The target is an ATP-binding domain-containing protein from Actinomycetes, possibly just one domain of it. The binding site combines helical surface with neighbouring loops and mixes hydrophobic side chains with several basic ones.

Target sequence: MRMRSLGGDGPEVTYVPCDLADTLERADDVVDGLLGDWRPEDIALLTTGSRHDEQVSRQDLLGQDGYWDTFWDEDQVFYGHVLGFKGLERKVVVLAANESGERERSRERLYVGLSRATDKLVVVGPPDLVTAIGGPEVAKRLGIDEALRQKN

Starting sequence of the 69-residue minibinder: MSLAEKKRALLRFMERLLRRYPYIGSEEASYAFFDFLDSIGVDVEHPDFFDLDRLFDEEYKAHWLRRNQ

Modelled complex:
């Protein structure tokens, strides 16, 4: 019996390739599709790079306390940064790998994001950057080569 | 250092960290944690990384929940 771990017996894992500039829009499309099968409170969209506009808007409108109340509310998709979400989890995570990896700690940010989902993880981002940041084992677990073949 | 010694060092570090960052969601606490791991020679590829990362997450969440009872 395998223990739950990053990419082990944990969540279902899928990968959606895109260009870096499109990563957040593609992640939004994935969330929209997931809402057909999952409740909003089951889903978090997490970024490794710049914050999603919905996170910014909630923080500006609601303040930090009000923004975090949206995590506990039963009717809202949560929008956050992977490092702000460390120690938390949701059933379904859409991880937007929206950074080039030039800043320090890009590998740690990606690894934290990969372990936030209990049931389903969708990683969205540029295949060359996710591979460079995460390394060959992460690329293999995400099925990056297979996903690129099916993009045809 | 053994994994057990690393865990004890992490817990001592976290006593100080959580006084400064008592609320979950702190990016600064996460970066301080990564700096701590560097100080004991543990990067993401080190075999002890995930055990220490899990311990950090569990202790941080437990601390935060105790404060918000």
């Amino acid at each position: 019996m395998r223990m739950r771990s990053l990419g082990g017996d944990g969540p279902e894992v899928t990968y959606v390739p895109c260009d870096l500039a499109d990563t957040l829009e593609r992640a939004d499309d994935v969330v929209d599709g997931l809402l057909g099968d999952w409740r909003p409170e089951d889903i978090a969209l997490l970024t490794t790079g710049s914050r999603h506009d919905e996170q910014v808007s909630r923080q500006d409108l609601l303040g930090q306390d009000g923004y975090w109340d949206t995590f506990w509310d039963e009717d809202q998709v949560f929008y956050g940064h992977v490092l702000g979400f460390k120690g938390l989890e949701r059933k379904v995570v859409v991880l937007a790998a929206n950074e080039s990896g030039e800043r320090e700690r890009s590998r740690e940010r990606l690894y934290v994001g990969l372990s936030r989902a209990t049931d389903k993880l969708v990683v969205v981002g540029p295949p060359d950057l996710v591979t460079a940041i995460g390394g060959p084992e992460v690329a293999k677990r995400l099925g990056i080569d297979e996903a690129l073949r099916q993009k045809n | 250092m053994s994994l057990a010694e690393k865990k004890r060092a992490l817990l001592r570090f976290m006593e100080r960290l959580l006084r400064r960052y008592p609320y979950i969601g702190s990016e600064e606490a996460s970066y301080a944690f990564f700096d701590f791991l560097d100080s004991i020679g543990v990067d993401v590829e080190h075999p002890d990384f995930f055990d220490l990362d899990r311990l950090f997450d569990e202790e941080y969440k437990a601390h935060w929940l105790r404060r918000n009872q």

The binder's second helix lies against the target's Leu83, Arg105 and Val112, and its third helix passes Lys86, Gly87 and Trp72. All structures here are computed, and the effect of each substitution is inferred from a model's assessment of the interface, with nothing measured. Each candidate is made from, and compared with, the best design so far, which I call the template. Substitutions always refer to the binder.

Phe56Gly scores far below the template. In the third helix, Phe56 rests against the target's Lys86, and with glycine the model cannot place the binder reliably. Glycine removes that contact and also favours helices poorly, so either effect could contribute.

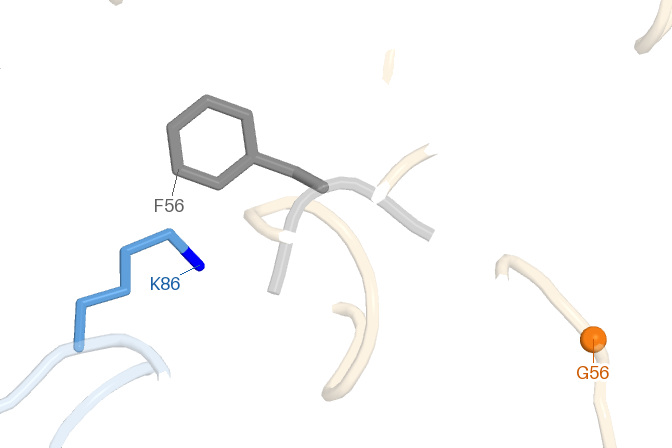
Phe56Gly overlaid on the template's pose beside target Lys86, with the old side chain gray, the new one orange and target residues blue. In every panel, a dashed line is a polar contact in that particular model; the text goes by what most predictions agree on, which may be fewer bonds.

With Ser26Ala, Arg54Glu and Lys61Leu together, predicted binding is sharply reduced. Binder Ser26 only grazes target Leu83, Lys61 grazes target Gly87, and Arg54 has no persistent partner. The candidate has no dependable pose, which such marginal contacts do not explain.

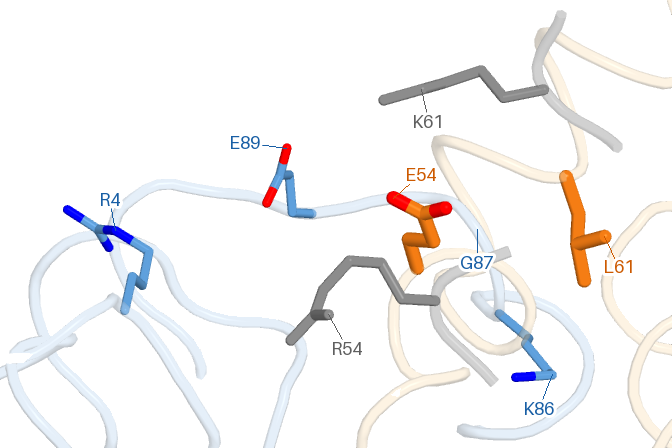
Arg54Glu and Lys61Leu overlaid on the template's pose, near target Arg4, Lys86, Gly87 and Glu89.

Combining Ile24Met with Asp38Leu is predicted to be strongly deleterious. In its binder loop, Met24 keeps the contact with target Leu88 but loses Gly87. On the second helix, leucine cannot replace Asp38's salt bridge to target Arg105, and binder Phe34 loses contact with that arginine too. The missing charge pair is a plausible cause, though the substitutions are not tested separately.

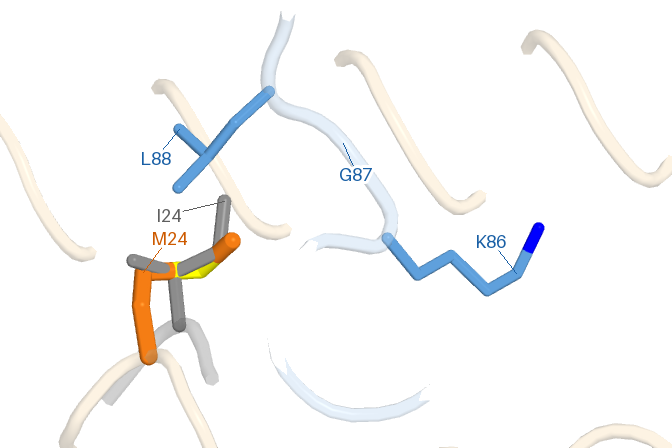
Ile24Met beside target Lys86, Gly87 and Leu88.

Glu58Gln leaves predicted binding essentially unchanged, so the template stays. Neither side chain at this third-helix position engages the target consistently, and the charge seems dispensable.

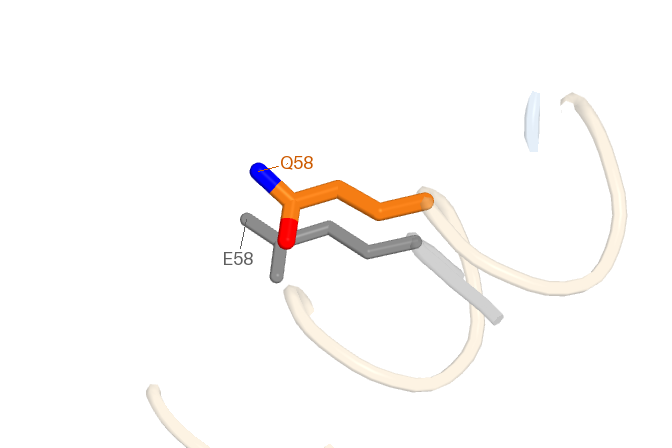
Glu58Gln, with no target residue close enough to draw.

Met1Pro with Lys7Arg scores about level with the template and is not kept. These positions, at the binder's N-terminus and in its first helix, stay clear of the interface before and after.

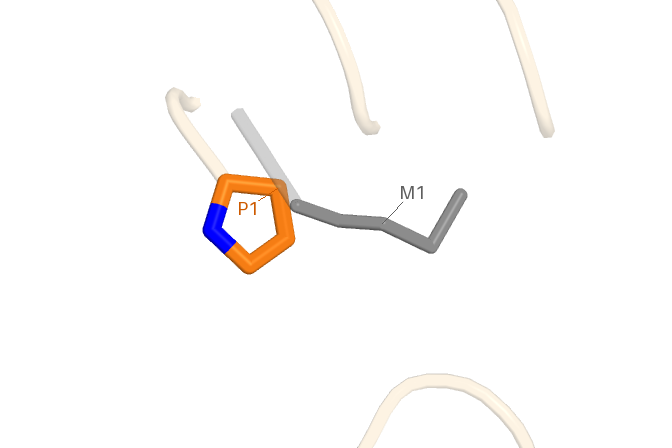
Met1Pro, with no target residue within drawing range.

Phe56Glu plus Asp57Ser greatly reduces predicted binding. Besides Phe56's packing on target Lys86, the pair removes Asp57, which lies against target Lys86 and Gly87 and forms salt bridges with Lys86 and Arg116. No reliable pose remains, suggesting that an acid at 56 cannot make up for these losses.

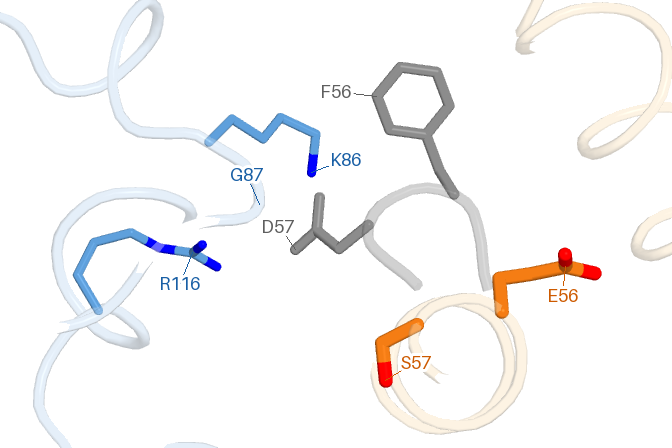
Phe56Glu and Asp57Ser overlaid on the template's pose, with target Lys86, Gly87 and Arg116.

Phe34Ser on its own scores far below the template. From the second helix, the phenylalanine ring reaches target Leu83, Arg105, Glu108 and Val112, presumably using the aliphatic stems of the charged residues as hydrophobic surface. Serine is too small and polar to do this, and the model finds no convincing placement.

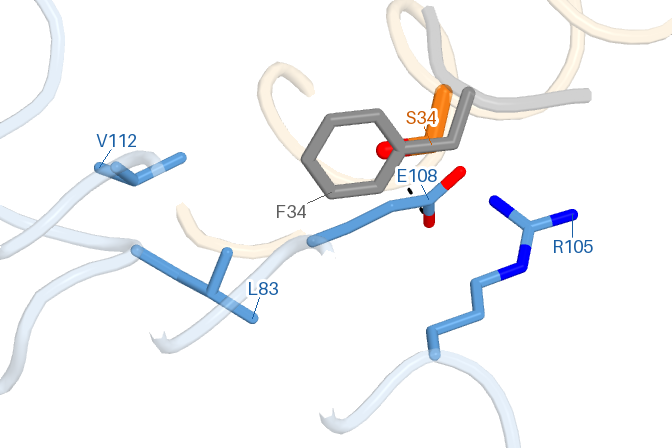
Phe34Ser among target Leu83, Arg105, Glu108 and Val112.

Tyr60Trp is predicted to be beneficial and becomes the template. Tyr60, in the third helix, has no lasting target contact, and the larger indole only brushes target Lys86 and Gly87. More happens elsewhere: binder Ile24 trades target Gly87 for Trp68 and Trp72, and binder Lys61 pairs with target Glu89, while binder Phe34 and Trp64 lose target Leu83 and Trp72, respectively. The gain may therefore come from a resettled interface.

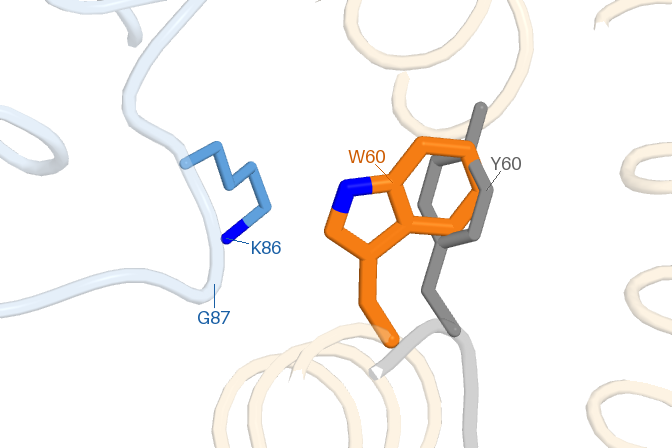
Tyr60Trp near target Lys86 and Gly87.

For Ile24Pro, Phe50Tyr and Leu65Asp, predicted binding is much reduced. Pro24 keeps target Trp68 and Trp72 but loses Leu88. Position 50 moves from target Met1 and Arg2 to a glancing contact with Tyr111. Asp65 gives up leucine's packing on target Trp72, and the salt bridge from binder Lys61 disappears. Lost hydrophobic contact may be responsible, but no single substitution can be blamed.

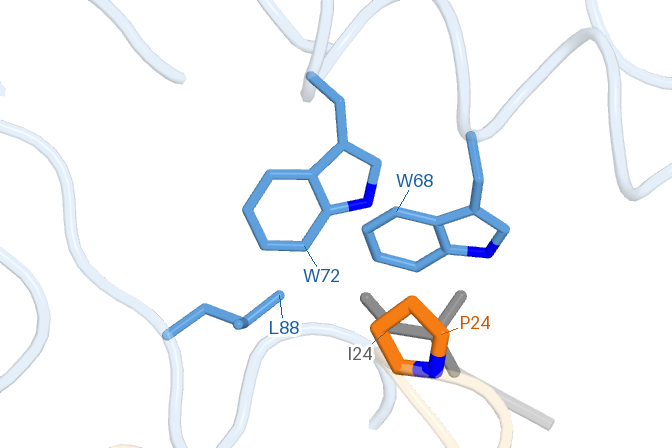
Ile24Pro beside target Trp68, Trp72 and Leu88.

Phe50Tyr paired with Asp53Leu scores above the template, and both are carried forward. Here Tyr50 leaves the target's N-terminus to lie against Tyr111 and Ser115, hydrogen bonding to the Tyr111 backbone. Leu53 exchanges a salt bridge with target Lys86 for nonpolar contact with Val112. This face of the third helix now appears better matched to the target helix opposite. Since Tyr50 made no such hydrogen bond in the previous candidate, its value probably depends on its neighbours.

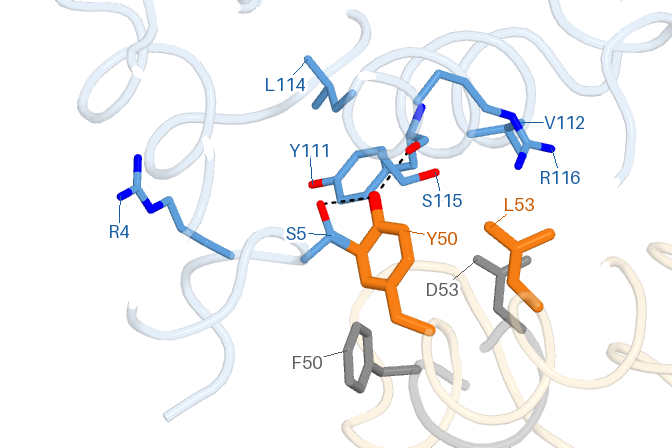
Phe50Tyr and Asp53Leu, with target residues including Tyr111, Val112, Ser115 and Arg116.

Ser39Glu is predicted to be neutral and is set aside. Although it lies on the second helix, neither serine nor glutamate here holds a target contact, so the added charge has no evident partner.

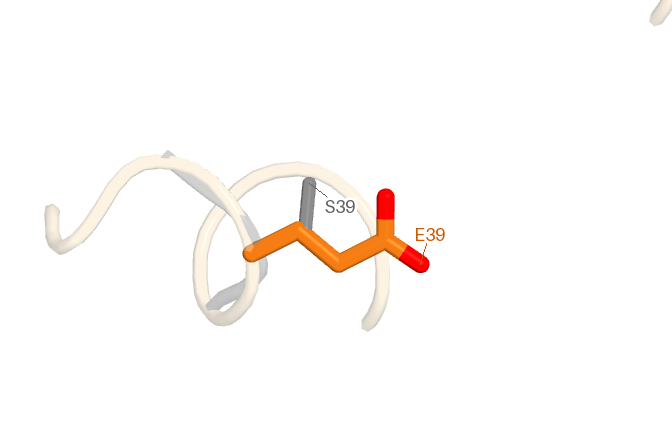
Ser39Glu, with no target residue near enough to show.

With Ser26Ala, Phe56Ser and Lys61Phe, predicted binding is improved, and this becomes the template. Ala26 sits against target Gly84, replacing a backbone hydrogen bond to Lys86. Ser56 hydrogen bonds to target Lys86, and binder Asp57 regains its salt bridge to that lysine. Phe61 shifts from target Gly87 to Trp72 and Leu88, a natural setting for an aromatic ring, and binder Trp64 returns to Trp72. The credit cannot be divided, but position 56 evidently need not be aromatic in this context, and Ala26 is compatible with a gain despite its earlier showing.

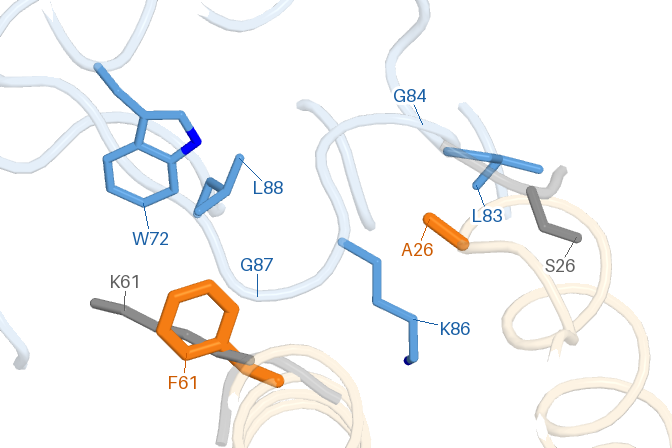
Ser26Ala and Lys61Phe, with target residues including Trp72, Gly84, Lys86 and Leu88.

Ser30Asp with Trp60Tyr leaves predicted binding about the same, and the template is retained. Asp30 preserves the contact with target Leu83 and adds a hydrogen bond to the Gly84 backbone, while either aromatic at 60 lies against target Lys86. Elsewhere, gains at binder Ile24 and Gly25 may offset losses at Ala26, Ala29 and Tyr31.

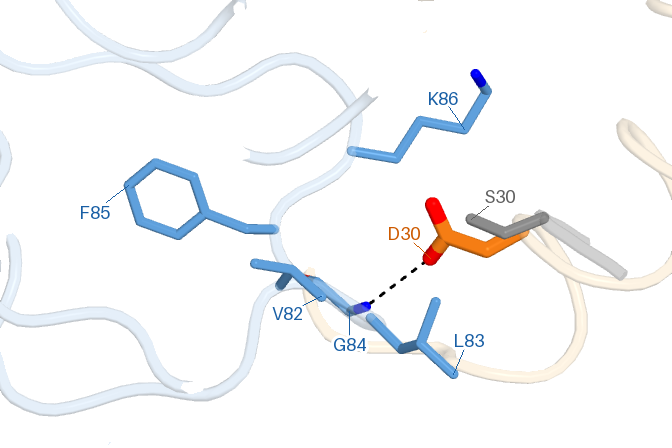
Ser30Asp beside the target segment from Val82 to Lys86.

Phe34Gln and Phe61Val together score far below the template, with no trustworthy pose. Both aromatic contacts are given up, one around target Leu83 and Val112, the other on Trp72 and Leu88. The earlier serine result suggests that losing Phe34 could suffice, leaving valine's contribution unclear.

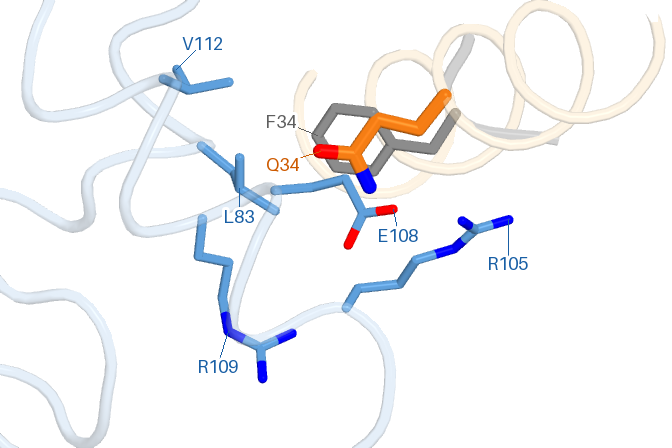
Phe34Gln overlaid on the template's pose, with target Leu83, Arg105, Glu108, Arg109 and Val112.

Ser30Asp combined with Leu53Tyr is predicted to be highly deleterious. Asp30 gains a salt bridge to target Lys86, and Tyr53 keeps target Val112 while hydrogen bonding to Arg116. However, binder Ala29, Phe49 and Trp64 lose target Lys86, Tyr111 and Trp72, respectively. Because Asp30 was tolerated before, the bulkier tyrosine is the likelier culprit, perhaps disturbing the fit despite the new polar bonds.

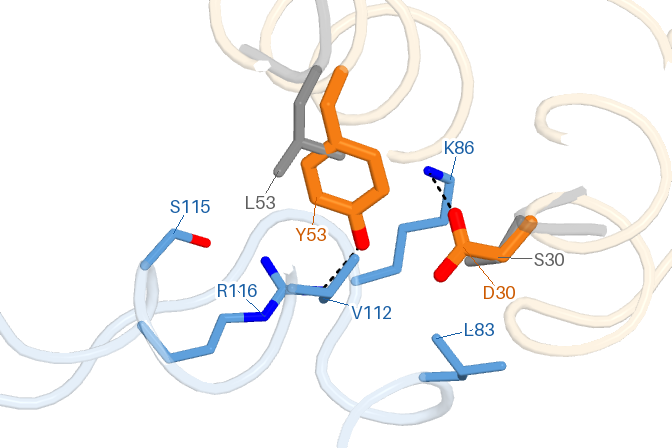
Ser30Asp and Leu53Tyr, with target Leu83, Lys86, Val112, Ser115 and Arg116.

Predicted binding is heavily reduced by Phe34His with Glu45Arg, and the binder's placement becomes uncertain. Histidine is a smaller, more polar ring for the patch around target Leu83 and Val112. In the binder's loop, Arg45 puts a positive charge where glutamate paired with target Arg107. Either could account for the drop.

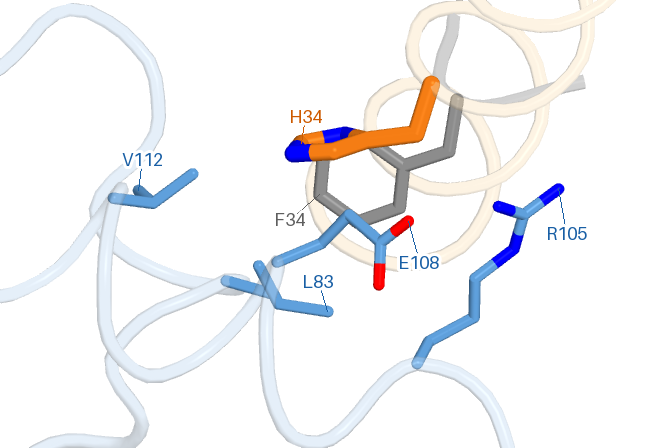
Phe34His overlaid on the template's pose, among target Leu83, Arg105, Glu108 and Val112.

The best design overall carries Ser26Ala, Phe50Tyr, Asp53Leu, Phe56Ser, Tyr60Trp and Lys61Phe. It scores far above the starting design, and its interface is predicted with confidence.

Final sequence: MSLAEKKRALLRFMERLLRRYPYIGAEEASYAFFDFLDSIGVDVEHPDFYDLLRLSDEEWFAHWLRRNQ

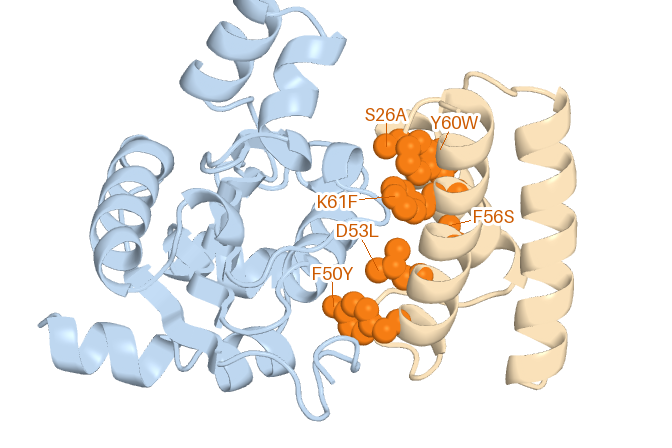
The final complex, with the target pale blue, the binder pale orange and side chains that differ from the start as orange spheres.

Against this target, the predictions favor hydrophobic anchors bordered by acids. The clearest anchor is binder Phe34, on target Leu83, Arg105, Glu108 and Val112. On the binder's third helix, the preferred combination has Tyr50 against target Tyr111 and Ser115, a moderately sized aliphatic Leu53 on Val112, and aromatics at 61 and 64 on Trp72. Target Lys86 is met by a hydrogen-bonding Ser56 and an aromatic at 60, while a small Ala26 fits against target Gly84. Binder Asp35 and Asp38 pair with target Arg105, Glu45 with Arg107, and Asp57 with Lys86 and Arg116.

The predictions argue against polar residues at 34 and glycine at 56. Less firmly, because these came in combinations, they discourage tyrosine at 53 and removing the acids at 38, 45 or 57. The substitutions tried at 1, 7, 39 and 58, away from the interface, make little predicted difference.